A glutamate sits on a strand of the target, setting its negative charge among leucines and a proline. It belongs to a YtkA-like domain-containing protein from Truepera radiovictrix, and the binder facing it is a nanobody. Every structure and binding effect described here is a computational prediction, not a measurement.

The target sequence is: MLLLCAPLSACRPPEAASGAGSVQNPPGVRVSLELPNPPAVGPAEVLVYVLDGSEGVSEAQVTVTGNMTHAGMEPVIAEAQELEPGLYSVPDFDLNMAGDWLLTAEVTLPDGARASADRPISVPGG

The starting nanobody is: QVQLVESGGGLVQAGGTLKLSCAASGSISSIIVMAWYRQAPGKQRELVASISSVGFTIYADSVKGRFTISKDNAENTLYLRMNSLKPEDTAVYYCKAIRLLGGVYYDYWGQGTQVTVSS

Here is the predicted structure of the unmutated complex.
Amino acid sequence: MLLLCAPLSACRPPEAASGAGSVQNPPGVRVSLELPNPPAVGPAEVLVYVLDGSEGVSEAQVTVTGNMTHAGMEPVIAEAQELEPGLYSVPDFDLNMAGDWLLTAEVTLPDGARASADRPISVPGG
Amino acid sequence: QVQLVESGGGLVQAGGTLKLSCAASGSISSIIVMAWYRQAPGKQRELVASISSVGFTIYADSVKGRFTISKDNAENTLYLRMNSLKPEDTAVYYCKAIRLLGGVYYDYWGQGTQVTVSS
């Protein structure tokens, strides 16, 4: 067997634990995740902007995933709705525990391309 | 309930400048986005610019670099400064506010102000 499967290991990302969301956005496409109010335990408003240059991208699919830094927590996942071109929102994202969260917006553009952004936040204890 | 009143429209020559204002009143503390839209005769209403409660802005590509959206929170007034105006900017300009209350979005529109750009 002259093929030792060595090439398959070379395709693995170097940082599996932290690099899983390290996706290069298409040229000119920017995703930004913002919270209009300071985070607190409970429902939170989450805004996601999807831009191509300065112009908003309509008809994208936008999913917000919240992960806590503690092991064993199930992610909180919500679909955002489009409010106007390039602006998407989850009105009641469930920040169900105090602690450090990583919020990730994952975007599928109308042409099928993918984009994303991460936002670390701290949710204070009640 | 939110009321929006636009002003500042008018007739201007190409290359000129106008500043539109939109005074917001009522239940304004729950507004998360304000925006300017426009509608030219025979065309669909289109987004011109928007600004979120955290200051993030979006512009239509056709106005980028010429128009500036801003908001004065102390006066609850939205502005659109329009520079280098072109005849294709001729439209009725509408102020919009999006309110989020109890997990529900509410859209509010002003009555519009006419902008006419002559060659």

Numbering runs sequentially along each chain, with no antibody scheme applied. That glutamate is the target's Glu84, and the binder initially meets it with Tyr37, Ser50 and Lys96. Each candidate makes one mutation in the best design so far and is compared with that design.

Do you think Tyr105Met, in CDR3, pushes predicted affinity up or down? Down. The binder's tyrosine lies against the target's Gln81, Leu83, Ser89 and Pro91 and hydrogen-bonds to Ser89. Methionine keeps only the Leu83 contact. A flexible chain with no hydroxyl seems a poor substitute for a broad ring here, and the tyrosine stays.

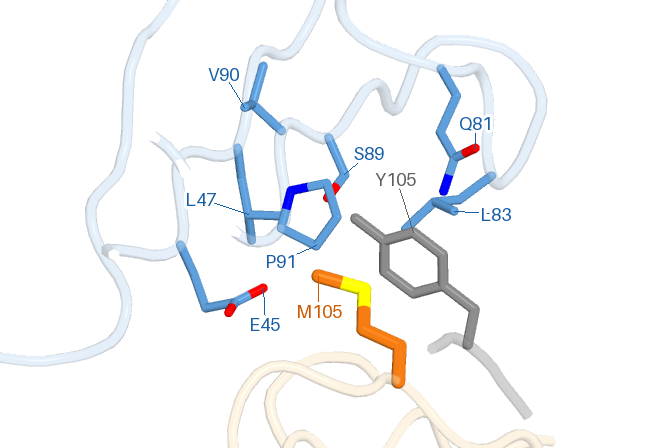
Tyr105Met near the target's Gln81, Leu83, Ser89 and Pro91, with the old side chain gray, the new one orange and target residues blue. Dashes in these pictures mark polar contacts in a single prediction; only those that persist from model to model count as bonds in the text.

Does Ile31Phe, in CDR1, reduce predicted binding? No, it increases it. Neither side chain touches the target consistently, and the binder's Ser50 even loses its hydrogen bond to the target's Glu84, so the contacts do not explain the gain. Phe31 is carried forward.

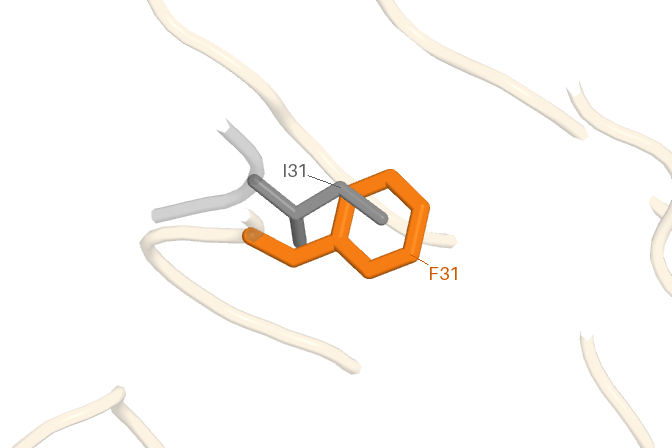
Ile31Phe, with no target residue near enough to draw.

Would Ser52Thr, in CDR2, make the binder better? Probably, yes. Threonine keeps serine's hydrogen bond to the target's Tyr49 and also rests against Tyr49 and Leu87. Its extra methyl group plausibly fills a small gap while the hydroxyl goes on bonding. The candidate is kept, although the binder's Tyr59 loses a backbone hydrogen bond to the target's Ser54.

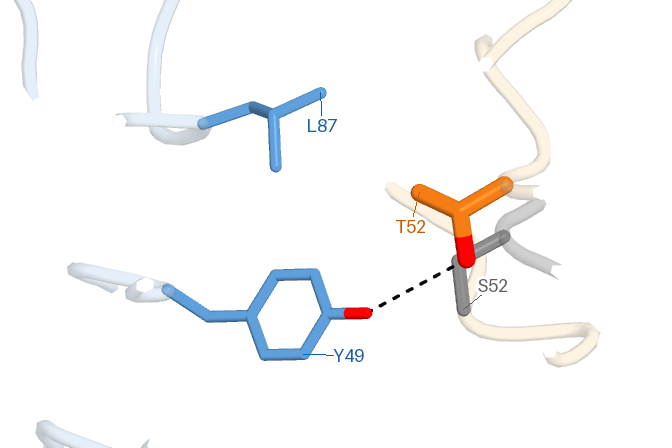
Ser52Thr beside the target's Tyr49 and Leu87.

What's the likely effect of Ile32Thr, in CDR1? Likely a gain in binding. Isoleucine touches the target's Pro36, Glu45 and Leu47, and threonine trades those contacts for a hydrogen bond to Glu45. A small hydroxyl-bearing side chain may suit that carboxylate better than a hydrocarbon does. The binder's Tyr37 also recovers a hydrogen bond to the target's Glu84. The best design so far now carries Phe31, Thr32 and Thr52.

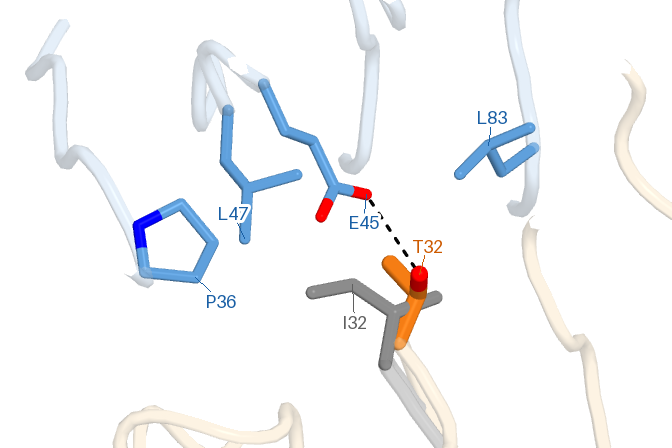
Ile32Thr among the target's Pro36, Glu45, Leu47 and Leu83.

Which way would you expect Leu100Phe, in CDR3, to move affinity? Down, by the prediction. Both side chains touch the target's Glu45 and Pro91, so the ring finds no new partner, while the binder's Tyr37 loses its hydrogen bond to the target's Glu84. The added bulk may shift the binder on the surface, and leucine is retained.

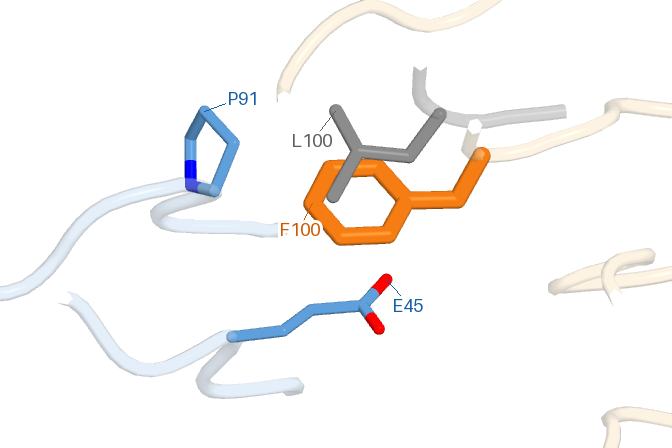
Leu100Phe next to the target's Glu45 and Pro91.

Does Lys96Arg, in CDR3, reduce predicted binding? No, binding holds about level. Lysine forms a salt bridge with the target's Glu84, whereas arginine hydrogen-bonds to the backbone of the target's Leu83. Glu84 loses contact with the binder's Val33 and Tyr37 but gains it with the binder's Leu47 and Ser50. These exchanges appear to cancel, and Lys96 remains.

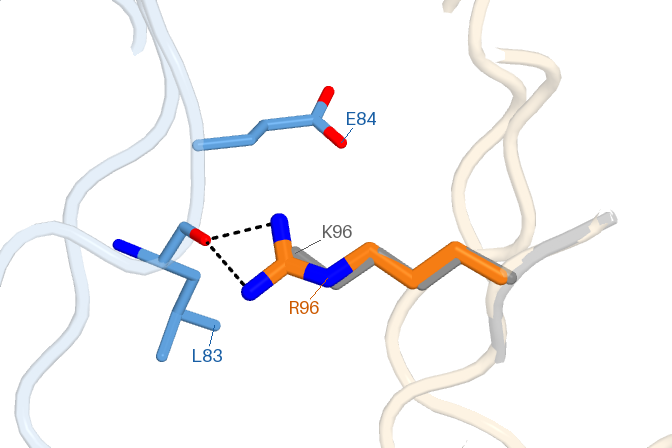
Lys96Arg by the target's Leu83 and Glu84.

Would Tyr105Trp make the binder better? Probably not; it looks far worse. In the best design so far, the binder's Tyr105 hydrogen-bonds to the target's Glu45 as well as Ser89. Tryptophan still covers the target's Leu83, Ser89 and Pro91, but gives up both bonds and the contact with Gln81. An aromatic ring alone seems insufficient, which points to the value of a well-placed hydroxyl. The mutation is dropped.

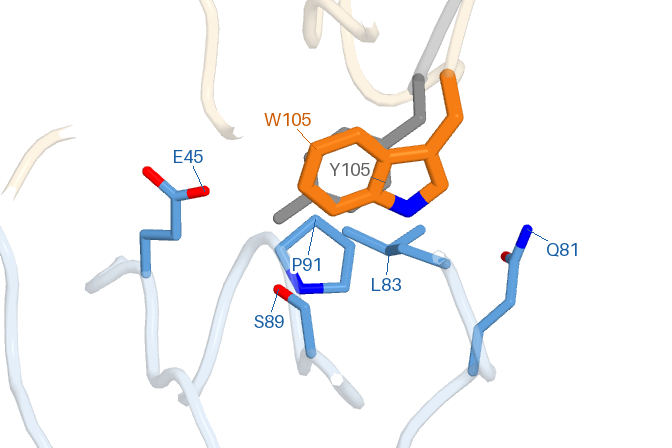
Tyr105Trp amid the target's Glu45, Gln81, Leu83, Ser89 and Pro91.

What's the likely effect of Val33Asp, in CDR1? Likely a large loss in binding. Valine nestles against the target's Glu84 and Leu87. With aspartate, the complex cannot be modelled reliably, so there are no new contacts to read. Placing a negative charge beside a glutamate and a leucine is a plausible cause, and valine stays.

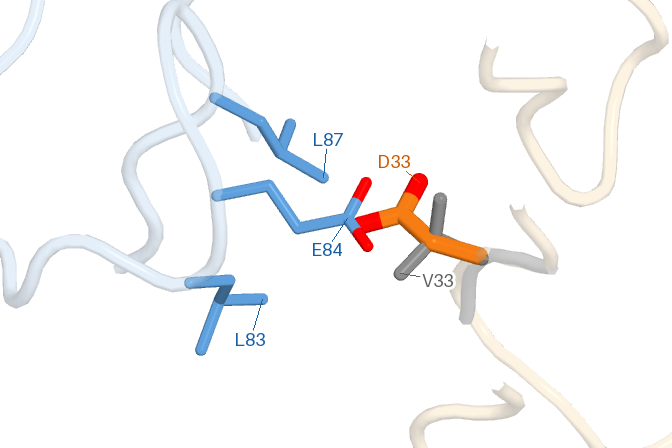
Val33Asp, laid onto the earlier design's pose, near the target's Leu83, Glu84 and Leu87.

In your view, does Phe56Trp, in CDR2, raise or lower predicted affinity? It lowers it. Phenylalanine lies against the target's Tyr49 and Leu51. Tryptophan keeps Tyr49 but leaves Leu51 for the target's Ser32 and Glu34. Exchanging a hydrophobic partner for polar ones probably suits a large ring poorly, and the candidate is set aside.

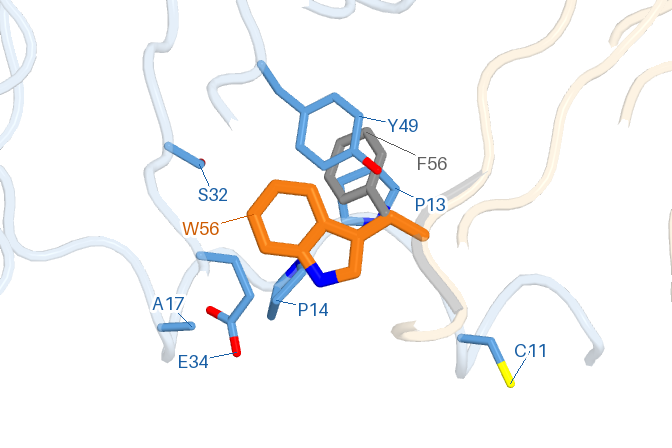
Phe56Trp, with the old binder laid onto the new pose, near target residues including Ser32, Glu34 and Tyr49.

Does Thr32Lys reduce predicted binding? Yes, by a wide margin. Lysine does turn threonine's hydrogen bond with the target's Glu45 into a salt bridge. However, the binder's Thr52 loses its hold on the target's Tyr49, and the binder's Leu100 parts from Glu45. The long side chain may disturb more than its charge repays, so Thr32 is kept.

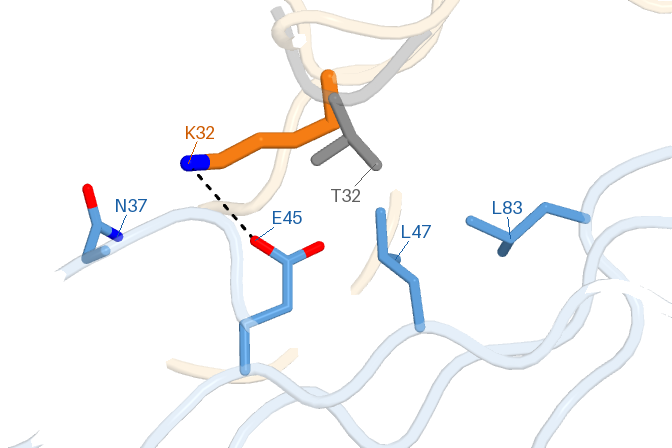
Thr32Lys near the target's Asn37, Glu45, Leu47 and Leu83.

Would Val33Lys make the binder better? Probably not; it looks much worse. Lysine keeps valine's contacts with the target's Glu84 and Leu87 and adds a salt bridge to Glu84, but the binder's Thr52 loses touch with Leu87. Since both charges fare badly here, the position seems to need a compact, nonpolar side chain such as the valine it retains.

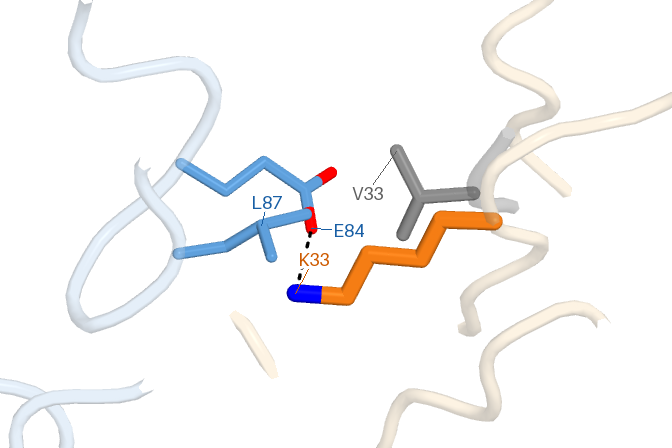
Val33Lys against the target's Glu84 and Leu87.

What's the likely effect of Tyr105Ser? Likely a steep loss in binding. Serine only grazes the target's Leu83, giving up tyrosine's hydrogen bonds to Glu45 and Ser89 along with its broad coverage. It has a hydroxyl but presumably lacks the reach to use it. Read alongside methionine and tryptophan, this suggests that the site needs tyrosine's ring and hydroxyl together, and Tyr105 stays.

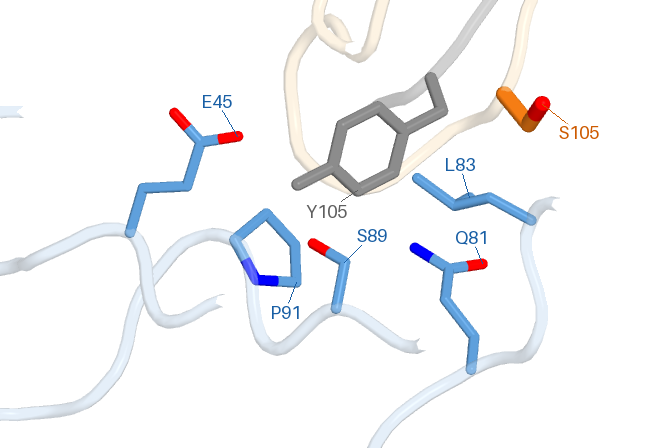
Tyr105Ser with the target's Glu45, Gln81, Leu83, Ser89 and Pro91.

Would you guess that Tyr59Gln, in CDR2, sends predicted affinity up or down? Neither direction, it seems. Glutamine, like tyrosine, merely brushes the target's Ser54 and Glu55. The binder's Asp61 gains a backbone hydrogen bond with the target's Glu55, to no evident benefit, and the mutation is not adopted.

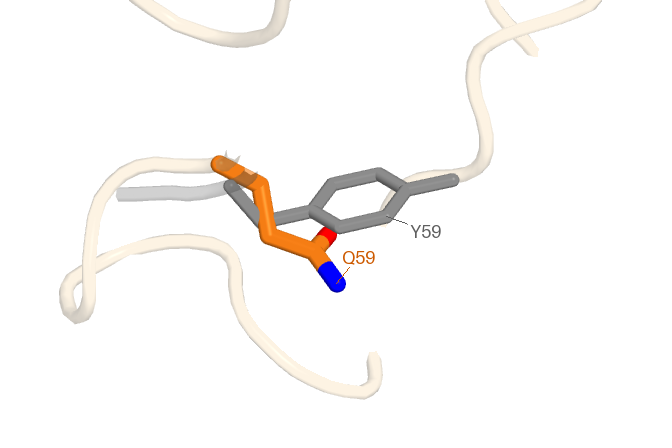
Tyr59Gln, with no target residue within drawing range.

Does Tyr59Met reduce predicted binding? No, it stays about the same. In place of tyrosine's faint contacts, methionine makes a backbone hydrogen bond with the target's Ser54. Such a bond need not depend on methionine's side chain, and it brings no clear advantage, so tyrosine remains.

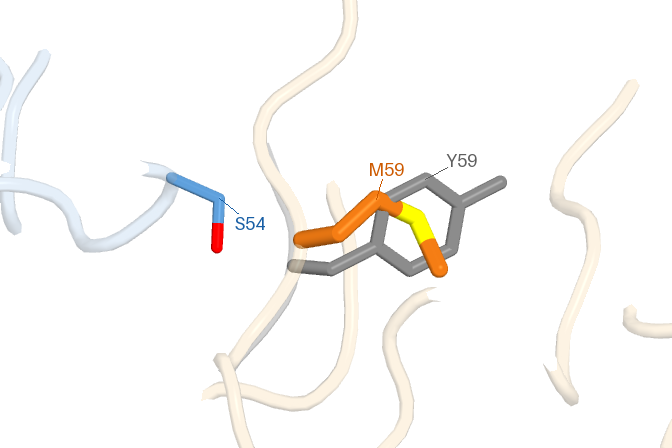
Tyr59Met near the target's Ser54.

Would Tyr59His make the binder better? Probably not; it looks unchanged. Histidine also just skims the target's Ser54 and Glu55, and the binder's Asp61 again gains a backbone hydrogen bond with Glu55. The side chain at this position appears too peripheral to matter much, and the candidate is not kept.

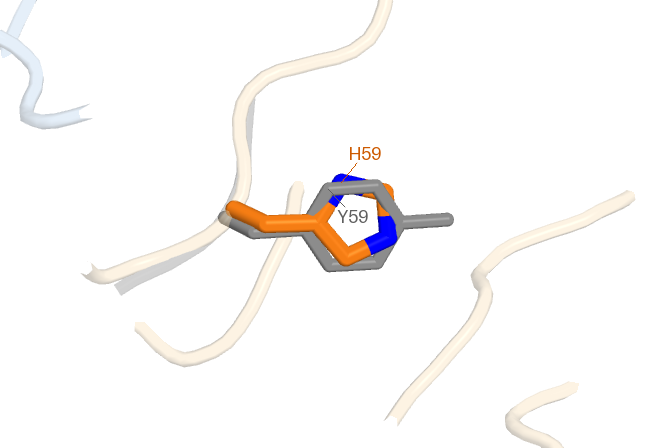
Tyr59His, with no target residue close enough to show.

The best design overall combines Ile31Phe, Ile32Thr and Ser52Thr. It is predicted to bind far better than the starting nanobody, and its interface is modelled with confidence.

Its sequence is: QVQLVESGGGLVQAGGTLKLSCAASGSISSFTVMAWYRQAPGKQRELVASITSVGFTIYADSVKGRFTISKDNAENTLYLRMNSLKPEDTAVYYCKAIRLLGGVYYDYWGQGTQVTVSS

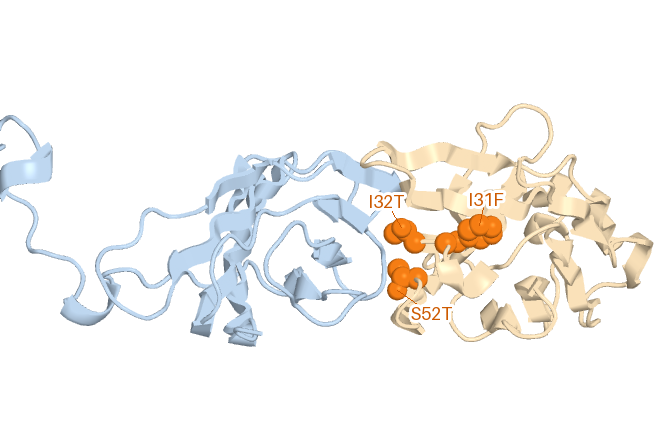
The whole final complex, with the target pale blue, the binder pale orange and the side chains that differ from the start as orange spheres.

For this target, the predictions favor side chains that fit closely and pair a hydrogen bond with modest bulk. The binder's position 105 wants tyrosine, which covers the target's Gln81, Leu83, Ser89 and Pro91 and bonds to Glu45 and Ser89. Threonine suits binder position 32, facing the target's Glu45, and binder position 52, facing the target's Tyr49 and Leu87. The target's Glu84 is met by a compact Val33, a hydrogen bond from Tyr37 and a salt bridge from Lys96, where arginine does about as well. Away from direct contact, the binder's Phe31 is favored for reasons that remain unclear, and position 59 tolerates varied side chains.

The predictions argue against enlarging the binder's Phe56 to tryptophan or Leu100 to phenylalanine, and against replacing Tyr105. They also disfavor either charge at binder position 33 and lysine at 32: the target's glutamates may invite salt bridges, but both added here come with much weaker predicted binding.